Researcher: The target is a KTSC domain-containing protein from Bacteroidota: MYTFITNNFMKKYIYLFIFVVLLEGRIESQSCFDLPKRFYSYSQAINEIQNAIFKFKDKLPYGKSSWISSAFFYSCDGVNGYIVISTDKDKEYIHEKVPSRIWTEFKNAISSGSYYVKNIKGRYELILSR

The starting nanobody, numbered sequentially rather than by an antibody scheme, is: QVQLQESGGGLVQAGGSLTLSCAVSGLTSSNYLTGWFRQAPGKEREFVAAIISTGGTTYYTDSVKGRFTISRDNAKNTVFLQMNSLKPEDTAVYYCAAVEVTFFVDYSDASDYDYWGQGTQVTVSS

Here is the predicted structure of the unmutated complex.
């Protein structure tokens, strides 16, 4: 028992160590309070937001939309935040200053894809630095 | 023992201005939302404005945008509602409310706020 568990345990720690090292390299990017007010590009914004430490995070459950493959909500204060959406066509969309009420309604909608088009698209656009 | 004390209500002519204050004590978190709600006779209590302590982001109901300004004095834990261009339909009892944010909060939903003041009357005469 311990011999088998120890061998699998060492493999787990090796993989966990590699995973933690990769995350630590990204964790250096910052707390969500240290994010810039404006980003230079959408790809920079998505990368920095996905790698920052947020106290409040949530995700869209599987099966809530025919075209949204994933959606995440990142909030520093629990009242508003960023939404990052990935589509089945590998496109990414990002919104800022989205009220958590809007996220909650989006997540709980019968069709989250329809909710997005009606209530989020064109409203909470991330404003880039110029 | 969280306590909220409103002040600054009164009678004012239409087009006039008034400043409401809410002194907040006893909060243990540095991340809290403070809001103003109002209730006119025969109507349900409605959201007016809110401010989050972390970062200072403000929220307003549409009917007060451009006329009302919410602000916060961090040193004294006091929240202010500056009300300009007052209209008779702004007549209501104004309540200060607060919540320590530990999970997602809807700033416009009164049921999300844990602490309430006693209210201060604002009357706008024509």
């Amino acid at each position: 028992m311990y011999t088998f568990i120890t061998n699998n345990f060492m493999k787990k720690y090796i993989y966990l160590f590699i995973f933690v090292v990769l995350l630590e390299g990204r964790i250096e990017s910052q707390s969500c309070f240290d994010l810039p007010k404006r980003f230079y590009s959408y790809s920079q914004a998505i990368n920095e937001i996905q790698n920052a430490i947020f106290k409040f995070k949530d995700k869209l459950p599987y099966g809530k939309s025919s075209w949204i493959s994933s959606a995440f909500f990142y909030s520093c204060d629990g009242v508003n935040g960023y939404i990052v959406i990935s589509t089945d066509k590998d496109k990414e969309y990002i919104h800022e200053k989205v009220p958590s009420r809007i996220w909650t309604e989006f997540k709980n909608a019968i069709s989250s894809g329809s909710y997005y088009v009606k209530n989020i698209k064109g409203r909470y656009e991330l404003i880039l630095s110029r | 023992q969280v306590q909220l004390q409103e002040s600054g209500g009164g009678l004012v002519q239409a087009g006039g201005s008034l400043t409401l204050s809410c002194a907040v004590s006893g909060l243990t978190s540095s991340n809290y939302l403070t809001g103003w709600f109002r209730q006119a006779p025969g109507k349900e209590r409605e959201f007016v404005a809110a401010i989050i302590s972390t970062g200072g982001t403000t929220y307003y109901t549409d009917s007060v945008k451009g006329r009302f300004t919410i602000s916060r004095d961090n040193a004294k834990n006091t929240v202010f509602l500056q009300m300009n261009s007052l209209k008779p339909e702004d007549t209501a009892v104004y309540y200060c409310a607060a919540v320590e944010v530990t999970f997602f909060v809807d700033y416009s939903d009164a049921s999300d706020y844990d602490y309430w003041g006693q209210g201060t009357q604002v009357t706008v005469s024509s």

Modeller: All structures and binding effects here are computed estimates that experiments would have to confirm.

Researcher: The first round is F103→L + F104→V + S108→G, in the binder's CDR3. F104 packs against target F56, D58, F73, G78 and S100, while F103 grazes F56 and G78, and S108 grazes R101. Would you keep this variant or drop it?

Modeller: Drop it; predicted binding suffers badly, and no reliable pose emerges. Valine probably cannot fill the space of the F104 ring, though the mutations aren't tested separately.

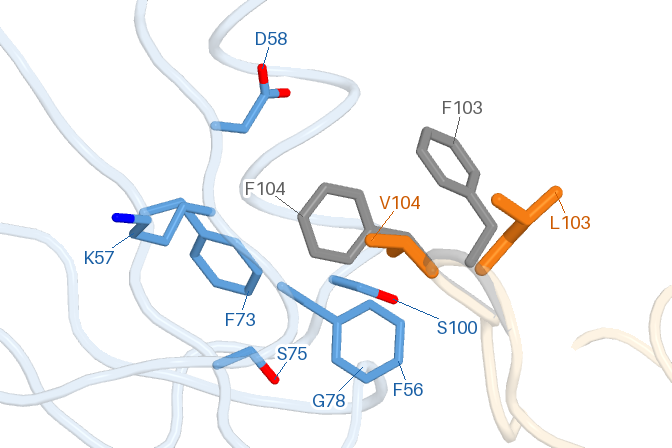
F104→V and F103→L near target F56, D58 and F73, with old side chains gray, new ones orange and target residues blue. These views use one predicted model apiece and draw its polar contacts as dashes; the text goes by what most predictions agree on, which may be fewer bonds.

Researcher: In CDR2, Y59 rests on target V79 and hydrogen-bonds to N80, which T57 brushes. The backbone of binder V105 bonds to target G78 and S100. Does T57→D + Y59→F + V105→N reduce binding?

Modeller: Yes, the prediction falls sharply, leaving the pose uncertain. Phenylalanine lacks tyrosine's hydroxyl, so the N80 bond is a plausible casualty.

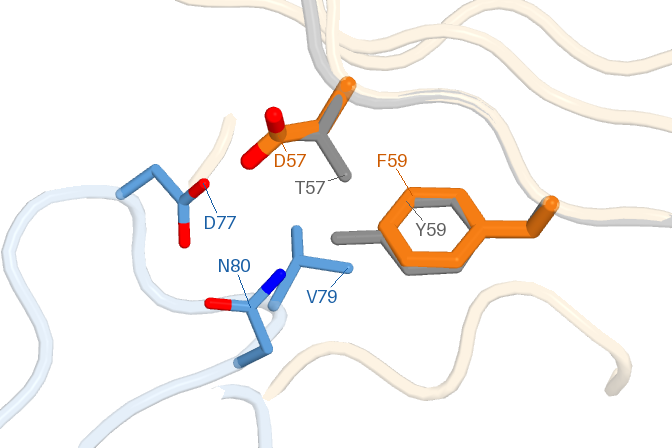
Y59→F and T57→D, laid onto the parent's pose near target D77, V79 and N80.

Researcher: Binder N31, in CDR1, hydrogen-bonds to the backbone of target D77, and I52 packs on that residue. L33 and T57 lightly touch target V79 and N80, respectively. What is the expected affinity change for N31→K + L33→T + I52→T + T57→P?

Modeller: A large predicted decrease, with no dependable pose. Proline may distort CDR2, but any of these mutations could contribute.

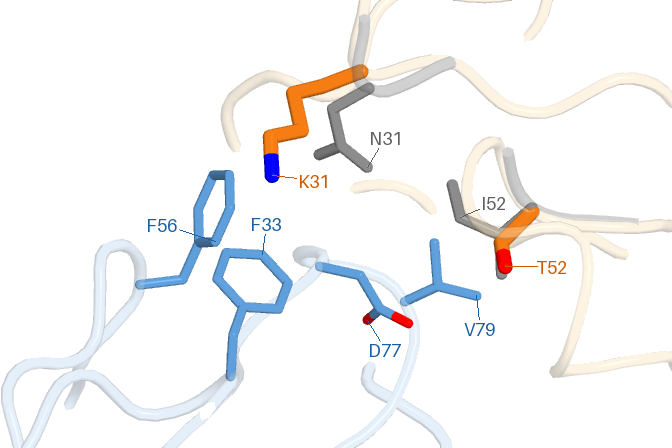
N31→K and I52→T, overlaid on the parent's pose near target F56, D77 and V79.

Researcher: N31→F + Y59→V + F103→G replaces the binder's hydrogen-bond partners for target D77 and N80, plus the ring grazing F56. Your verdict: help, hindrance or neither?

Modeller: A major hindrance to predicted binding. The placement is unresolved, but valine seems too short to do tyrosine's work at target V79 and N80.

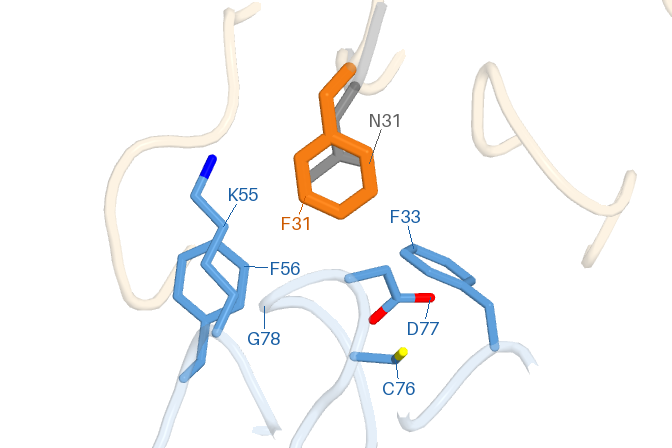
N31→F, laid onto the parent's pose near target F56 and D77.

Researcher: In CDR3, T102 skims target F56, D106 lies against R101, and Y107 covers V79 and P99. Is binding lost with T102→S + D106→A + Y107→S?

Modeller: Yes, modelled binding declines steeply, without a clear pose. Removing an aromatic ring from a hydrophobic patch and an acid from beside an arginine could both be costly.

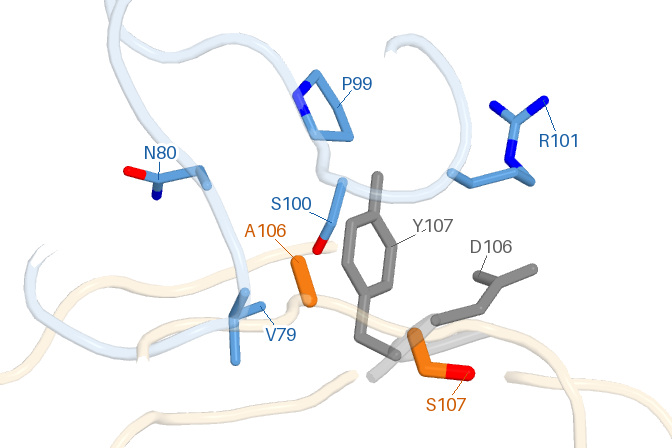
D106→A and Y107→S, overlaid on the parent's pose near target V79, P99 and R101.

Researcher: Binder I52 meets target D77, F104 sits against F56 and F73, and V105 pairs with the G78 backbone. Good or bad for binding: I52→T + F104→S + V105→I?

Modeller: Very bad, by prediction, and no pose is convincing. Small, polar serine likely leaves the target's aromatic patch uncovered.

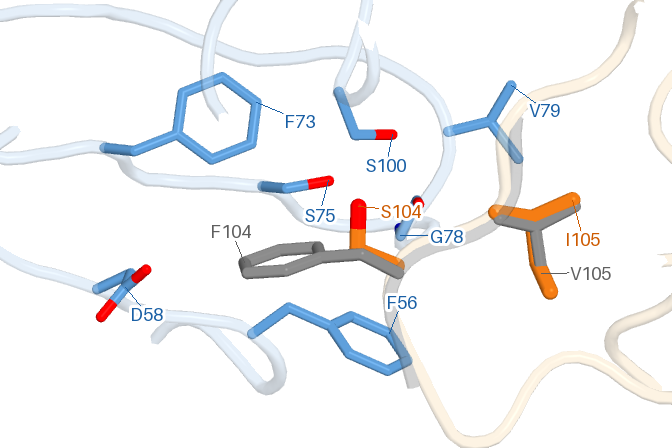
F104→S and V105→I, laid onto the parent's pose near target F56, F73 and G78.

Researcher: I52→Y + V101→W + V105→K enlarges the binder's side chains at target D77, F56 and G78. Keep or drop?

Modeller: Drop it; computed binding is far weaker, with no settled pose. The added bulk may hold the backbones too far apart to pair.

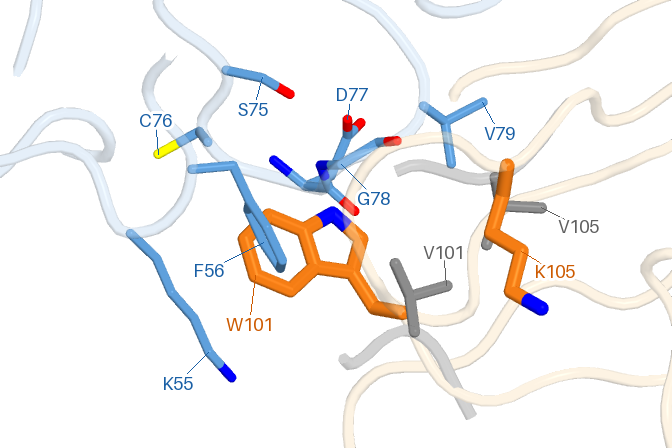
V101→W and V105→K, overlaid on the parent's pose near target F56, D77 and G78.

Researcher: Binder V101 and F104 both pack on target F56 and G78, which F103 only brushes. Does V101→I + F103→W + F104→L reduce binding?

Modeller: Yes, it reduces predicted binding, though less drastically, and the pose remains doubtful. All these side chains stay hydrophobic, which suggests that shape matters too.

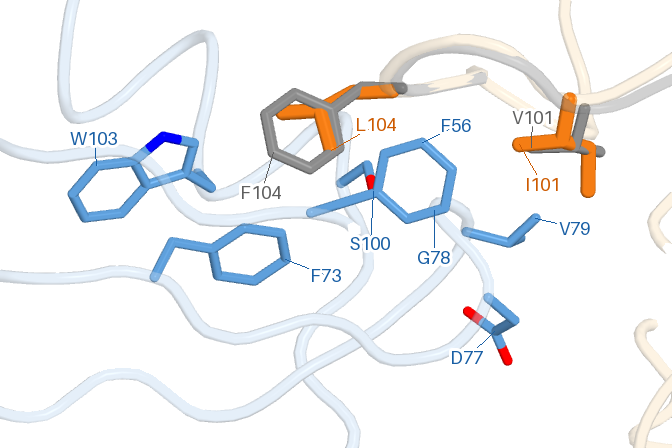
F104→L and V101→I near target F56, F73 and G78.

Researcher: Binder I52 and T57 border target D77 and N80, V105 bonds to G78, and Y107 lies on V79 and P99. What affinity change is expected for I52→L + T57→F + V105→P + Y107→F?

Modeller: A steep computed decrease, with no trustworthy pose. Proline has no backbone NH and restricts the loop, so it may disrupt the pairing with target G78.

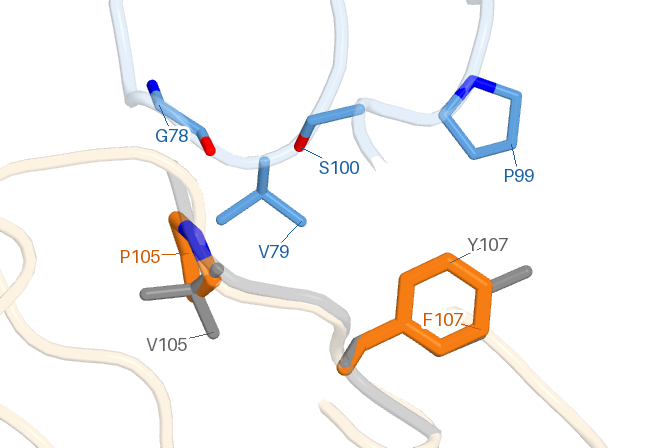
Y107→F and V105→P, laid onto the parent's pose near target G78, V79 and P99.

Researcher: Binder N31 bonds to the target's D77 backbone, I52 packs on D77, T54 packs on F33, and A110 has no steady contact. Is N31→L + I52→T + T54→I + A110→P a help, a hindrance or neither?

Modeller: A big help in the prediction, and this becomes the parent sequence. L31 trades the hydrogen bond for packing on target F56 and D77, T52 meets V79, and I54 stays on F33. Binder P110 remains off the interface. Nonpolar side chains against the target's phenylalanines may explain the gain, though no mutation is isolated.

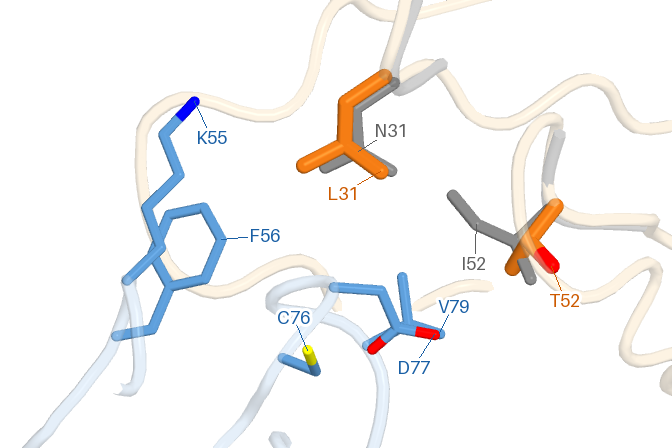
N31→L and I52→T near target F56, D77 and V79.

Researcher: Binder V101 packs on target F56 and G78, F103 grazes both, and D114 makes no lasting contact. Is binding lost with V101→I + F103→G + D114→K?

Modeller: No, a gain is predicted, and the parent sequence takes all three. I101 packs on target F56, G103 still grazes F56 and G78, and K114 has no steady partner. The F103 ring looks dispensable here. Both V101→I and F103→G appeared in losing combinations, so their companions or background evidently matter.

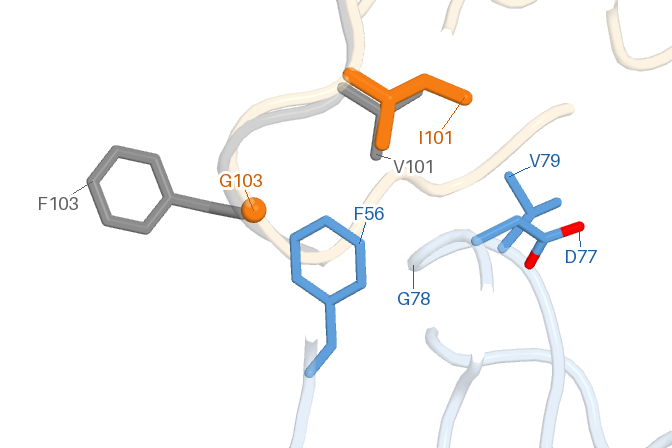
V101→I and F103→G near target F56 and G78.

Researcher: Binder S30 and Y32 in CDR1, and D109 in CDR3, have no consistent target contact. Good or bad: S30→D + Y32→N + D109→S?

Modeller: Good; predicted binding improves, and all three join the parent sequence. The new residues make no steady contact either, so the contacts don't explain it.

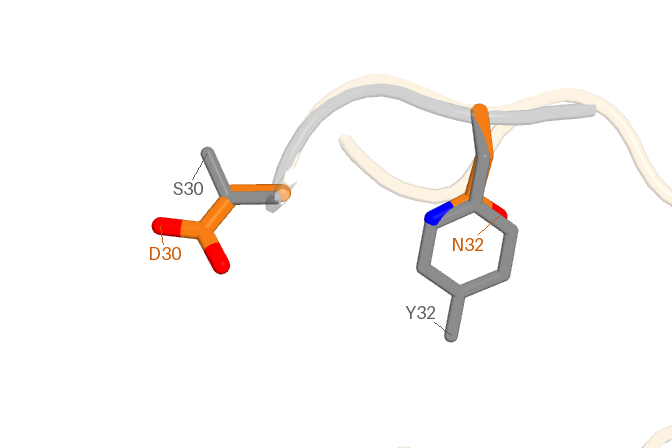
S30→D and Y32→N, with no target residue close enough to draw.

Researcher: Binder T57 brushes target N80, V99 has no stable contact, and I101 packs on F56. Would you keep T57→F + V99→P + I101→V?

Modeller: I'd drop it; predicted binding is much worse, and the nanobody docks differently. F57 now packs on target K55, F56 and G78, while binder V101 moves to target R101. Valine at 101 suited the original pose, so the new ring or the proline more likely drives the shift.

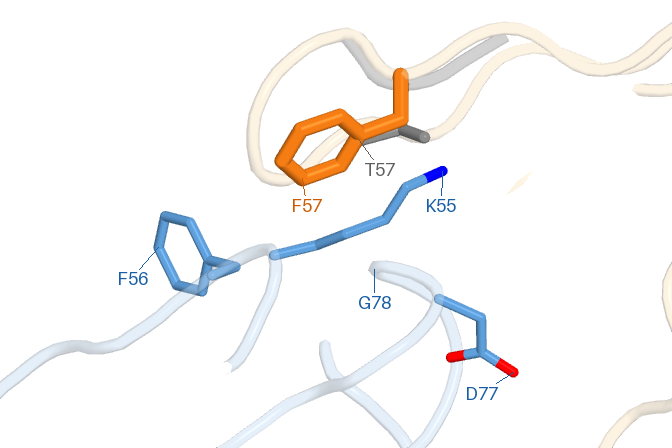
T57→F near target K55, F56 and G78, with the old binder laid onto the new pose.

Researcher: Binder I54 rests on target F33, G103 skims F56, F104 covers the F56 and F73 patch, and D106 now forms a salt bridge with R101. Does I54→V + G103→Y + F104→I + D106→Q reduce binding?

Modeller: Yes, greatly, in the prediction, which yields no secure pose. Neutral glutamine cannot keep the salt bridge, and isoleucine probably replaces the flat ring poorly.

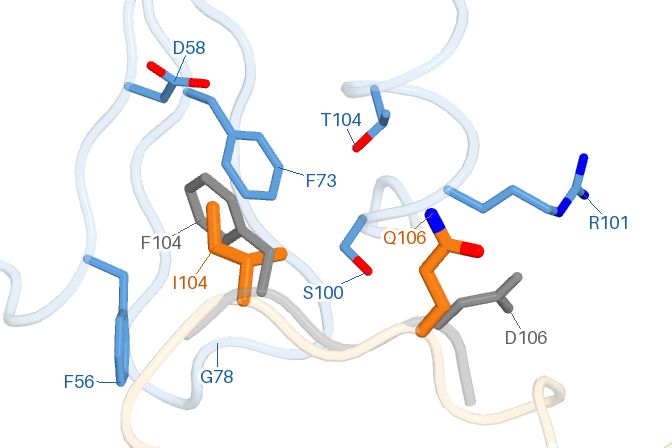
F104→I and D106→Q near target F56, F73 and R101.

Researcher: Binder T52 now only grazes target D77 and V79, Y59 holds V79 and N80, and G103 skims F56 and G78. What is the expected affinity change for T52→D + Y59→F + G103→K?

Modeller: A large predicted decrease, with the placement uncertain. Aspartate could be repelled by target D77, and the hydroxyl near N80 is again missing.

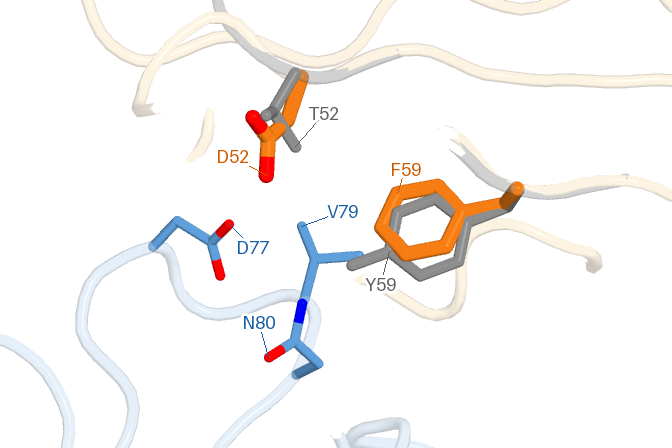
Y59→F and T52→D, overlaid on the parent's pose near target D77, V79 and N80.

Researcher: Binder F104 lies against target F56 and F73, Y107 against V79 and P99, and S108 just reaches R101. Your verdict on F104→M + Y107→K + S108→R?

Modeller: A severe hindrance to modelled binding, without a credible pose. Both rings are gone, and the added positive charges may be unwelcome near target R101.

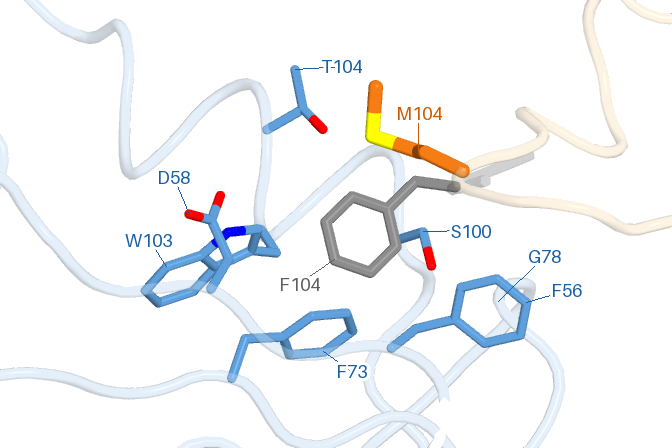
F104→M, laid onto the parent's pose near target F56, D58 and F73.

Researcher: Binder L31 packs on target F56 and D77, while T57 and S108 brush N80 and R101, respectively. Is binding lost with L31→K + T57→L + S108→D?

Modeller: Yes, predicted binding declines heavily, and no pose stands out. Lysine may suit F56 less well than leucine does. Opposite charges near target D77 and R101 don't rescue this combination.

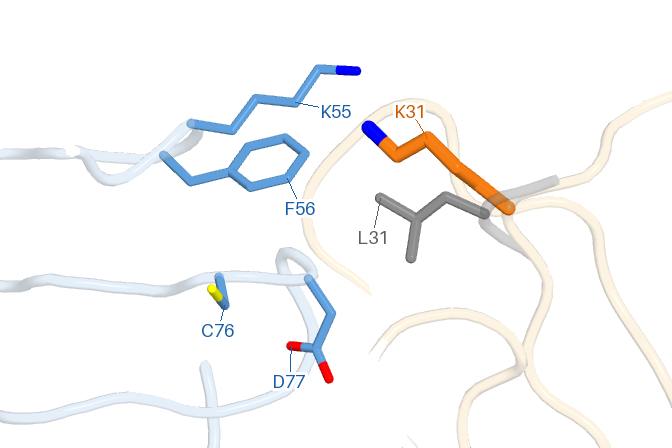
L31→K near target K55, F56 and D77.

Researcher: Which design is best overall?

Modeller: The parent sequence from round twelve, with a confident modelled interface and far better predicted binding than the start: QVQLQESGGGLVQAGGSLTLSCAVSGLTSDLNLTGWFRQAPGKEREFVAAITSIGGTTYYTDSVKGRFTISRDNAKNTVFLQMNSLKPEDTAVYYCAAVEITGFVDYSSPSDYKYWGQGTQVTVSS

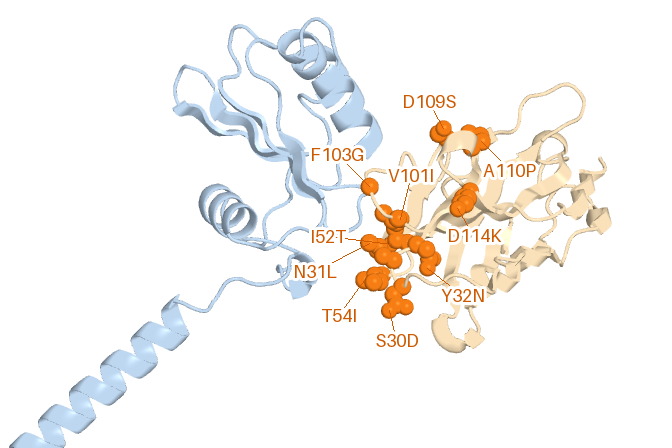
The final complex, with the target pale blue, the binder pale orange and side chains that differ from the start as orange spheres.

Researcher: What does this target want from a binder?

Modeller: The predictions favor aromatic rings at binder F104, against target F56 and F73, and at Y107, over V79 and P99. Binder V105 supplies backbone pairing with target G78, D106 an acid for R101, and Y59 a ring for V79 with a hydrogen bond to N80. Around these, they favor aliphatic side chains: binder L31 and I101 on target F56, and I54 on F33. Binder position 103 can be as small as glycine.

Every variant replacing binder T57, Y59, F104, V105, D106, Y107 or S108 fares worse in prediction, as do those with lysine at 31. Because mutations always come in groups, these are cautions rather than proof about any single position.